Biochemist: The target is a bacteriophage protein, and the binder is a 65-residue minibinder.
Target sequence: MSTIVYGILSESGLVALRGEPVEIENNAGMTFGIHCNARKRPDDEQRFVVTNIETGMRAGWGATRDAAIASARQRVRDAIKRGTLARTLEAGIKTRDEILTRRDNAVMEGAA
Starting binder sequence: MEKKKKFSEKEKKEIKELVDMMDDLGGMSSPEKYEKVKNKVLNDVYTGKLKAKDGFRAFLLSLVF

Predicted structure:
């Protein structure tokens, strides 16, 4: 019902997609979206993808919406237990910002 | 049968953390590209071409470019 737009990193670069918000408990303030990749077959393990919006990175996936959400919840729980989630989030955000800055600089210089 | 073998216990821990971080939020590309880039980054770390601390950034940049 509610639809959000967020950016994900892909083979084609930064891509904006439409998905739905998904709440996944975490200790880092992360927000998540889920989308269906309609180009995938209905039984494809990556038919549904949960993305961390701040980084554009996949947090989980599955052949069904519920499987993708369960996958993401388990991955986040494991990361919390390992103590790496905040480091992964921070590193992911910094790298995403670096990519976006490089792209913006290239466009500005190309316009000259 | 690669060249790099000598890691301190600290470095071994850092390599494990890199692998964990790669998996914390999954890949952003096709499974094939994800595995190729992951393996390249890990090989560079194992051979000393790349410090484990820099591995996650290199991983993400390689997935995009």
Every structure and outcome we discuss is computed, not measured; each change is judged by how a structure prediction model rates the interface with and without it. First, two changes in one binder loop: glycine 27 to aspartate and serine 29 to tyrosine. Is this candidate predicted to improve on the starting design?

Structural biologist: No, it's predicted to be on par, so the starting design stays the reference. The model can't settle on a reliable way of docking either version. With no trustworthy contacts before or after, we can't say what the added charge at 27 or the aromatic ring at 29 does.

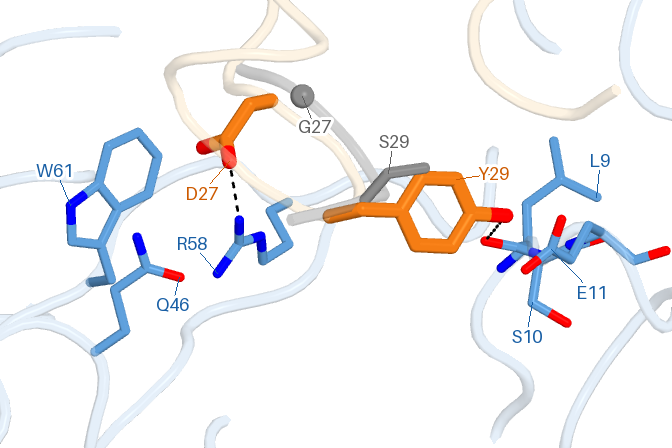
Glycine 27 to aspartate and serine 29 to tyrosine, with the old side chains gray, the new ones orange and target residues including Leu9, Ser10, Glu11 and Trp61 blue. The close-ups each come from a single predicted structure, whose polar contacts are dashed; the text follows the consensus of the predictions, so the two can differ.

Biochemist: Back to the starting design, then. Glutamate 17, in the binder's first helix, goes to aspartate, and loop glycine 27 goes to leucine. How should this candidate rank?

Structural biologist: Above the reference, by a plain margin in the predictions. Both changes are carried forward. The docking is now clear enough to read: the binder's Asp17 pairs with the target's Arg87 and rests against its Thr84, while the binder's Leu27 sits on the target's Leu9. An acid facing arginine and a greasy side chain facing leucine are both sensible matches. But the start gave no dependable contacts to compare, and the changes came together, so neither can claim the gain.

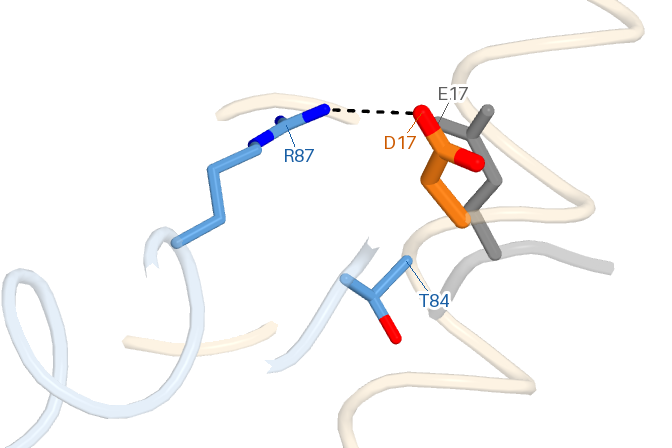
Glutamate 17 to aspartate, shown near the target's Thr84 and Arg87.

Biochemist: Stay at loop position 27 and take leucine 27 to glutamine. Is complex formation favoured or disfavoured?

Structural biologist: Disfavoured, according to the model, so leucine stays. In the best design so far, Leu27 lies against the target's Leu9. Glutamine gives that up and leans on the target's Trp61 instead. The likely reason is polarity: an amide is a poorer partner for Leu9 than a hydrocarbon side chain, and the new contact with Trp61 doesn't appear to make up for it.

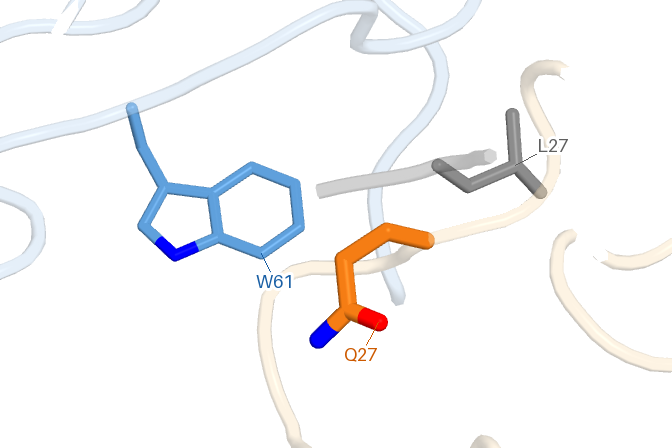
Leucine 27 to glutamine near the target's Trp61, with the old binder laid onto the new pose.

Biochemist: Two residues earlier in the same loop, leucine 25 becomes valine. Is that an improvement over the best design so far?

Structural biologist: No, it's a predicted step backward, and leucine 25 is kept. That leucine nestles among the target's Met30, Met57, Ala59 and Thr88. Valine is just as nonpolar but shorter, so it probably fills this mostly greasy site less well. The candidate's own docking is too uncertain to show which contacts go.

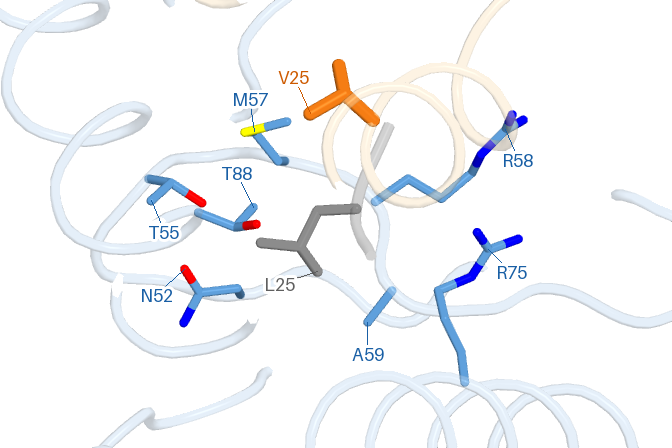
Leucine 25 to valine, laid onto the earlier design's pose, near target residues including Met57, Ala59 and Thr88.

Biochemist: Now the binder's third helix: phenylalanine 56 to isoleucine. Where does it rank?

Structural biologist: Below the reference, again by a plain predicted margin, so phenylalanine remains. Its ring covers the target's Met57, Thr88 and Ala91. Isoleucine is also hydrophobic, but smaller and without the flat ring, which may leave that patch less well covered. Here too, the docking with isoleucine is unreliable, so the lost contacts can't be itemised.

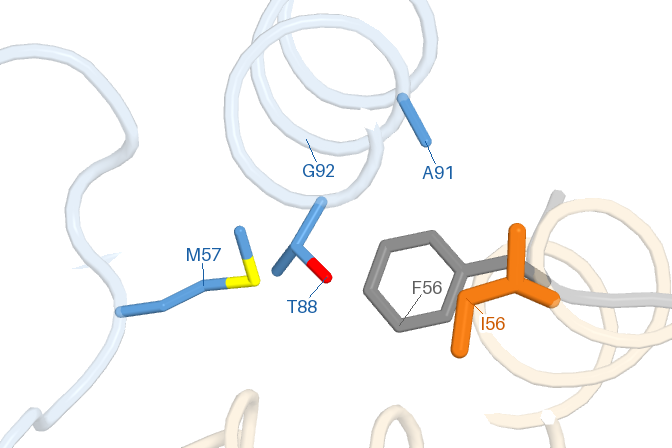
Phenylalanine 56 to isoleucine near the target's Met57, Thr88, Ala91 and Gly92.

Biochemist: Back to the first helix, where aspartate 20 goes to asparagine. Does that favour or disfavour the complex?

Structural biologist: Neither; formation is predicted to be essentially unaffected, and the best design so far keeps aspartate. Both side chains rest against the target's Arg82. At this stage Asp20 isn't forming a salt bridge there, which may be why removing its charge costs so little.

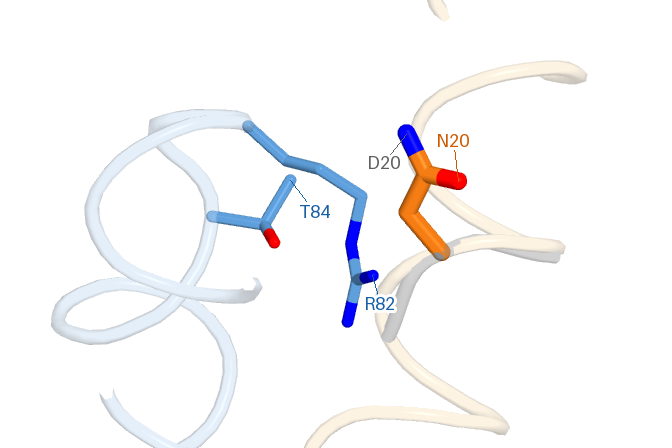
Aspartate 20 to asparagine near the target's Arg82 and Thr84.

Biochemist: One helical turn further on, aspartate 24 gets the same kind of swap, to asparagine. Is this candidate an improvement?

Structural biologist: Yes, a predicted improvement, and asparagine 24 is carried forward. Asp24 had a salt bridge with the target's Arg82, hydrogen bonds to its Thr84 and Thr88, and contact with its Ala79. Asn24 keeps both hydrogen bonds but loses the salt bridge, which the binder's Asp20 now makes instead. Some contacts disappear: the binder's Met21 leaves Thr84, and its Phe56 leaves Met57. A neutral amide plausibly suits the two threonines while leaving the arginine to Asp20, though the contact changes alone don't fully account for the gain.

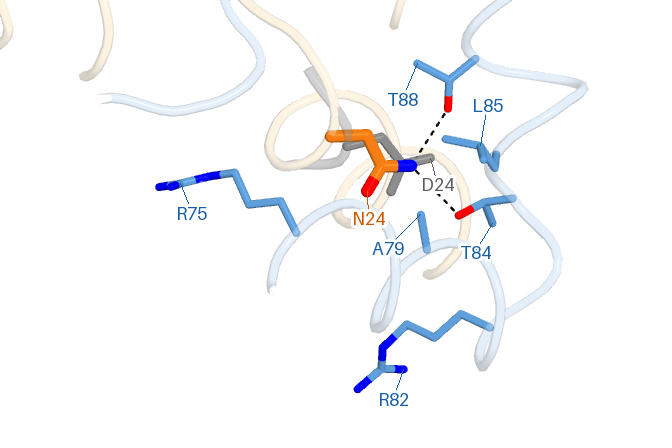
Aspartate 24 to asparagine near target residues including Ala79, Arg82, Thr84 and Thr88.

Biochemist: With asparagine 24 in place, aspartate 20 to asparagine is tried again, now alongside methionine 28 to lysine in the loop. How does the pair rank?

Structural biologist: Far below the reference in the predictions, so neither change is kept. In the best design so far, Asp20 holds that salt bridge with the target's Arg82 and also touches Thr84, while Met28 covers the target's Val49. The candidate has no dependable docking. Losing the charge at 20 could matter more now that it is paired with Arg82, and a charged lysine is a poor match for valine, but the pair can't be separated.

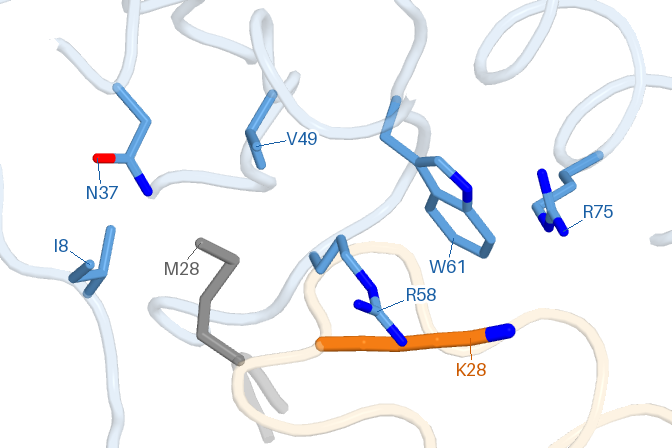
Methionine 28 to lysine, laid onto the earlier design's pose, near target residues including Val49, Arg58 and Trp61.

Biochemist: In the third helix, lysine 53 goes to leucine. Favoured or disfavoured?

Structural biologist: Disfavoured, by a plain predicted margin, and lysine 53 stays. It had only a marginal contact with the target's Arg87, and leucine has no lasting one. Elsewhere, the binder's Asp20 loses its touch on Thr84. Those are small differences, and they don't really explain the drop.

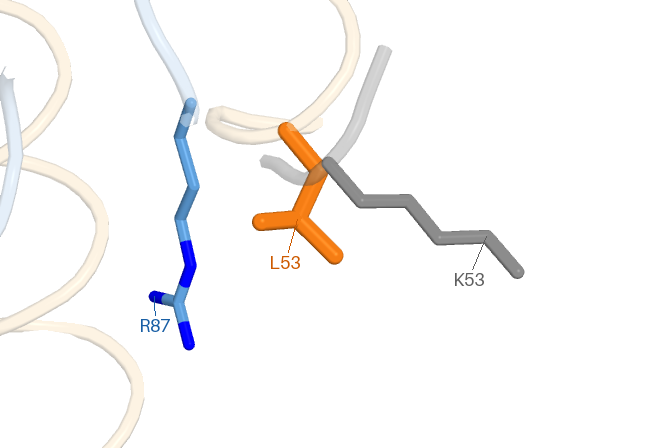
Lysine 53 to leucine near the target's Arg87.

Biochemist: Next, two changes to lysine: glycine 26 in the loop and glutamate 32 in the second helix. Is this candidate better than the best design so far?

Structural biologist: Yes, a large predicted improvement, and both lysines are carried forward. Position 26 keeps its backbone-to-backbone hydrogen bond with the target's Arg58, and the new side chain also lies along Arg58 and Trp61. Lysine's long chain probably adds contact that glycine can't offer, despite the like charge of Arg58. Position 32 has no lasting target contact before or after, so its share is unknown. Nearby, the binder's Leu27 gains Ser10 and Asn24 regains Ala79, while Met28 gives up Val49.

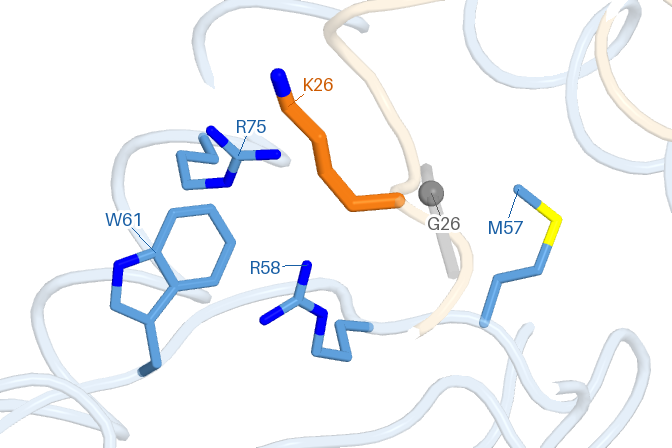
Glycine 26 to lysine near the target's Met57, Arg58, Trp61 and Arg75.

Biochemist: Near the end of the third helix, valine 64 goes to alanine. How does that rank?

Structural biologist: Far below the reference, by prediction, so valine is retained. Val64 sits on the target's Ile99. Alanine has less hydrophobic surface to offer there, a reasonable suspect for the loss, though the candidate's docking is too unsure to confirm it.

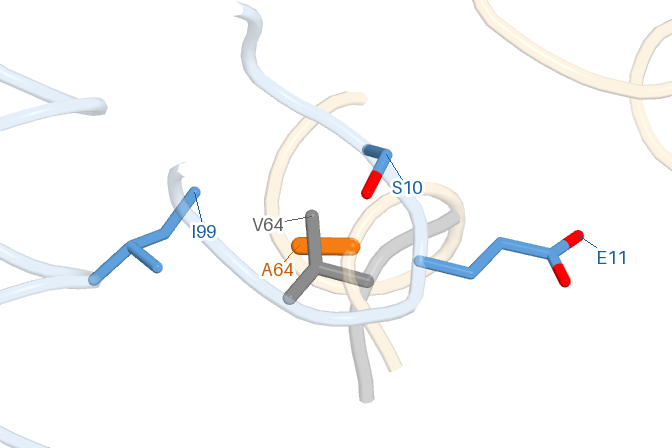
Valine 64 to alanine, laid onto the earlier design's pose, near the target's Ser10, Glu11 and Ile99.

Biochemist: The last residue, phenylalanine 65, goes to leucine, together with valine 41 to isoleucine in the second helix. Is complex formation favoured?

Structural biologist: No, it's predicted to be disfavoured, and neither change is kept. Phe65 touches the target's Ile99 and Arg102; leucine keeps only Arg102, perhaps because it is smaller. Position 41 has no lasting contact either way. Two links to the target's Glu11 also vanish, a hydrogen bond from the binder's Ser29 and a salt bridge from its Lys33. The two changes share the blame.

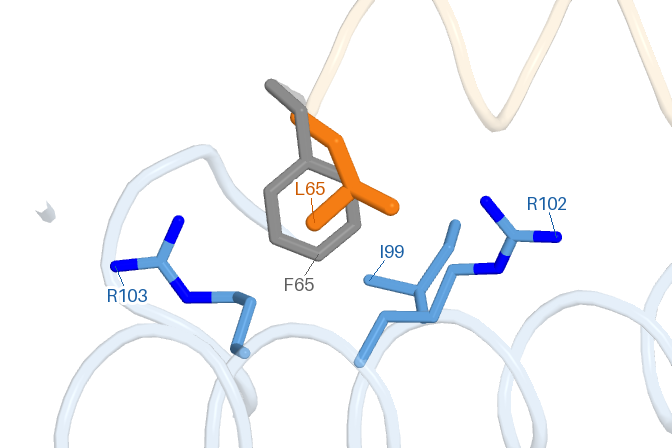
Phenylalanine 65 to leucine near the target's Ile99, Arg102 and Arg103.

Biochemist: Valine 41 to isoleucine appears again, this time with valine 64 to alanine. Is the pair an improvement?

Structural biologist: No, a predicted step backward, so both valines stay. Ala64 still reaches the target's Ile99, but with less side chain to cover it. The binder's Ser29 loses its hydrogen bond to Glu11, and Leu27 leaves Ser10. The drop is plain rather than large, unlike that of alanine 64 alone. Isoleucine 41 might soften the loss, but no contact shows how.

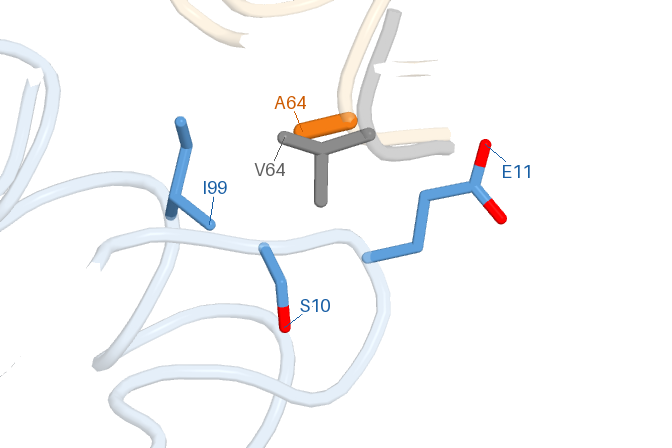
Valine 64 to alanine, in the candidate with isoleucine 41, near the target's Ser10, Glu11 and Ile99.

Biochemist: Valine 64 to alanine also comes with asparagine 43 to serine, in the second helix. Where does that land?

Structural biologist: Far below the reference in the predictions, and neither change is adopted. Alanine again keeps some contact with Ile99, and the Ser29 hydrogen bond to Glu11 is lost again. Position 43 makes no lasting target contact with either residue, so the smaller side chain at 64 is the more visible suspect, not a proven one.

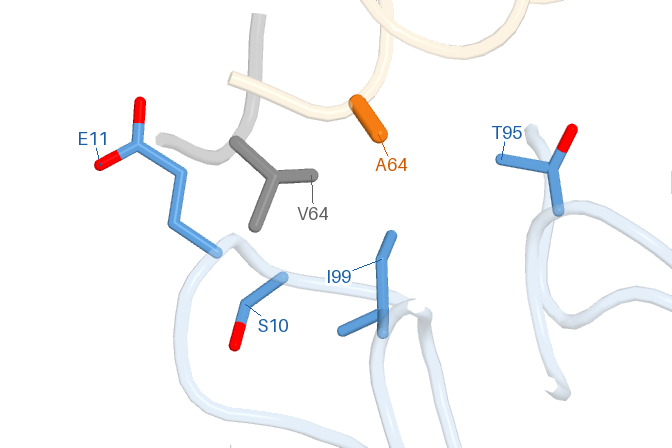
Valine 64 to alanine, in the candidate with serine 43, near the target's Ser10, Glu11, Thr95 and Ile99.

Biochemist: Phenylalanine 65 to leucine returns too, with phenylalanine 7 to leucine near the binder's start. Favoured or disfavoured?

Structural biologist: Strongly disfavoured, as modelled, so both phenylalanines remain. Leu65 once more keeps the target's Arg102 and loses Ile99. The binder's Leu61 also lets go of Arg102, and Lys33 loses its salt bridge with Glu11. Position 7 has no steady contact in either version, so any effect it has would have to be indirect.

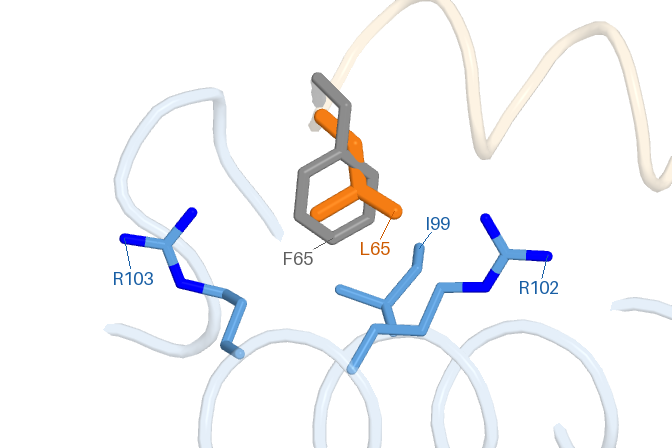
Phenylalanine 65 to leucine, in the candidate with leucine 7, near the target's Ile99, Arg102 and Arg103.

Biochemist: And serine 62 to histidine with valine 64 to alanine, both in the third helix?

Structural biologist: The pair ranks far below the reference, on the model's reckoning, and is not carried forward. Ser62 had no lasting target contact, while Val64 had Ile99. The new docking is unreliable, so histidine's part stays open; the trimmed side chain at 64 is again a plausible contributor.

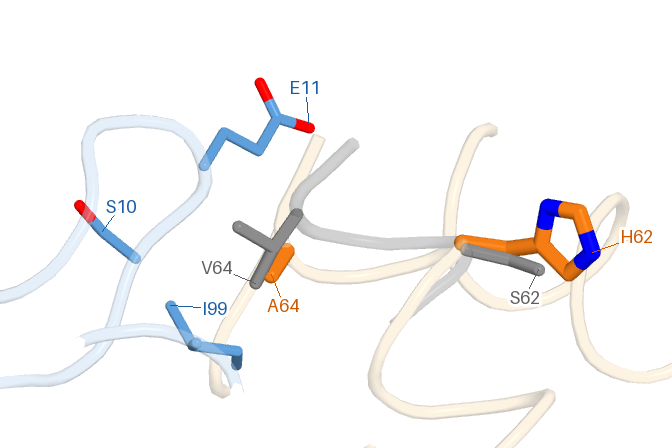
Serine 62 to histidine and valine 64 to alanine, laid onto the earlier design's pose, near the target's Ser10, Glu11 and Ile99.

Biochemist: So which design finishes on top?

Structural biologist: The one with aspartate 17, asparagine 24, lysine 26, leucine 27 and lysine 32. It is predicted to be far better than the start, with a confidently modelled interface, though whether it really binds is unknown.
Final binder sequence: MEKKKKFSEKEKKEIKDLVDMMDNLKLMSSPKKYEKVKNKVLNDVYTGKLKAKDGFRAFLLSLVF

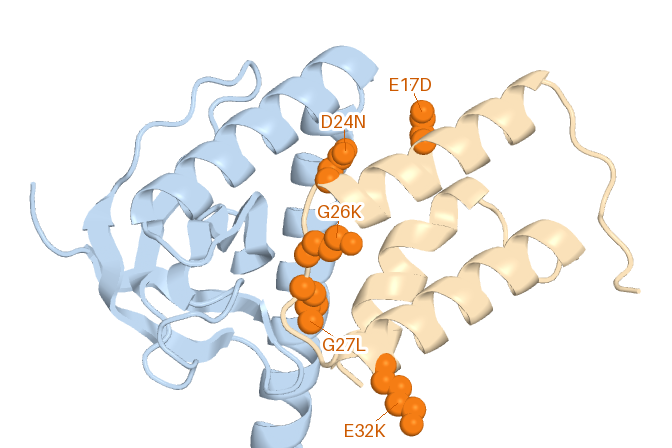
The whole final complex, with the target pale blue, the binder pale orange and the side chains that differ from the start as orange spheres.

Biochemist: What, then, does this target want from a binder?

Structural biologist: The predictions favor three things. First, a helix with well-placed acids: Asp17 facing the target's Arg87 and Asp20 facing Arg82, with neutral Asn24 hydrogen bonding to Arg82, Thr84 and Thr88. Asp20 looked replaceable while position 24 was still an acid; its later loss came with another change, so its importance is likely, not settled.

Second, a loop that is mostly greasy: leucine at 25 for the pocket around Met57 and Ala59, and leucine at 27 for Leu9. Shortening the first or making the second polar is predicted to hurt. Lysine at 26 looks useful along Arg58 and Trp61, but it arrived with lysine 32.

Third, a third helix with full-sized hydrophobic side chains: Phe56 over Thr88 and Ala91, Val64 on Ile99, and probably Phe65 by Ile99 and Arg102, though that last one was only tested in pairs. Avoid trimming these. Alanine at 64 does badly alone and in every pairing. And be wary of treating a position with little contact as free to change: lysine 53 hardly meets the target, yet replacing it with leucine is still predicted to cost.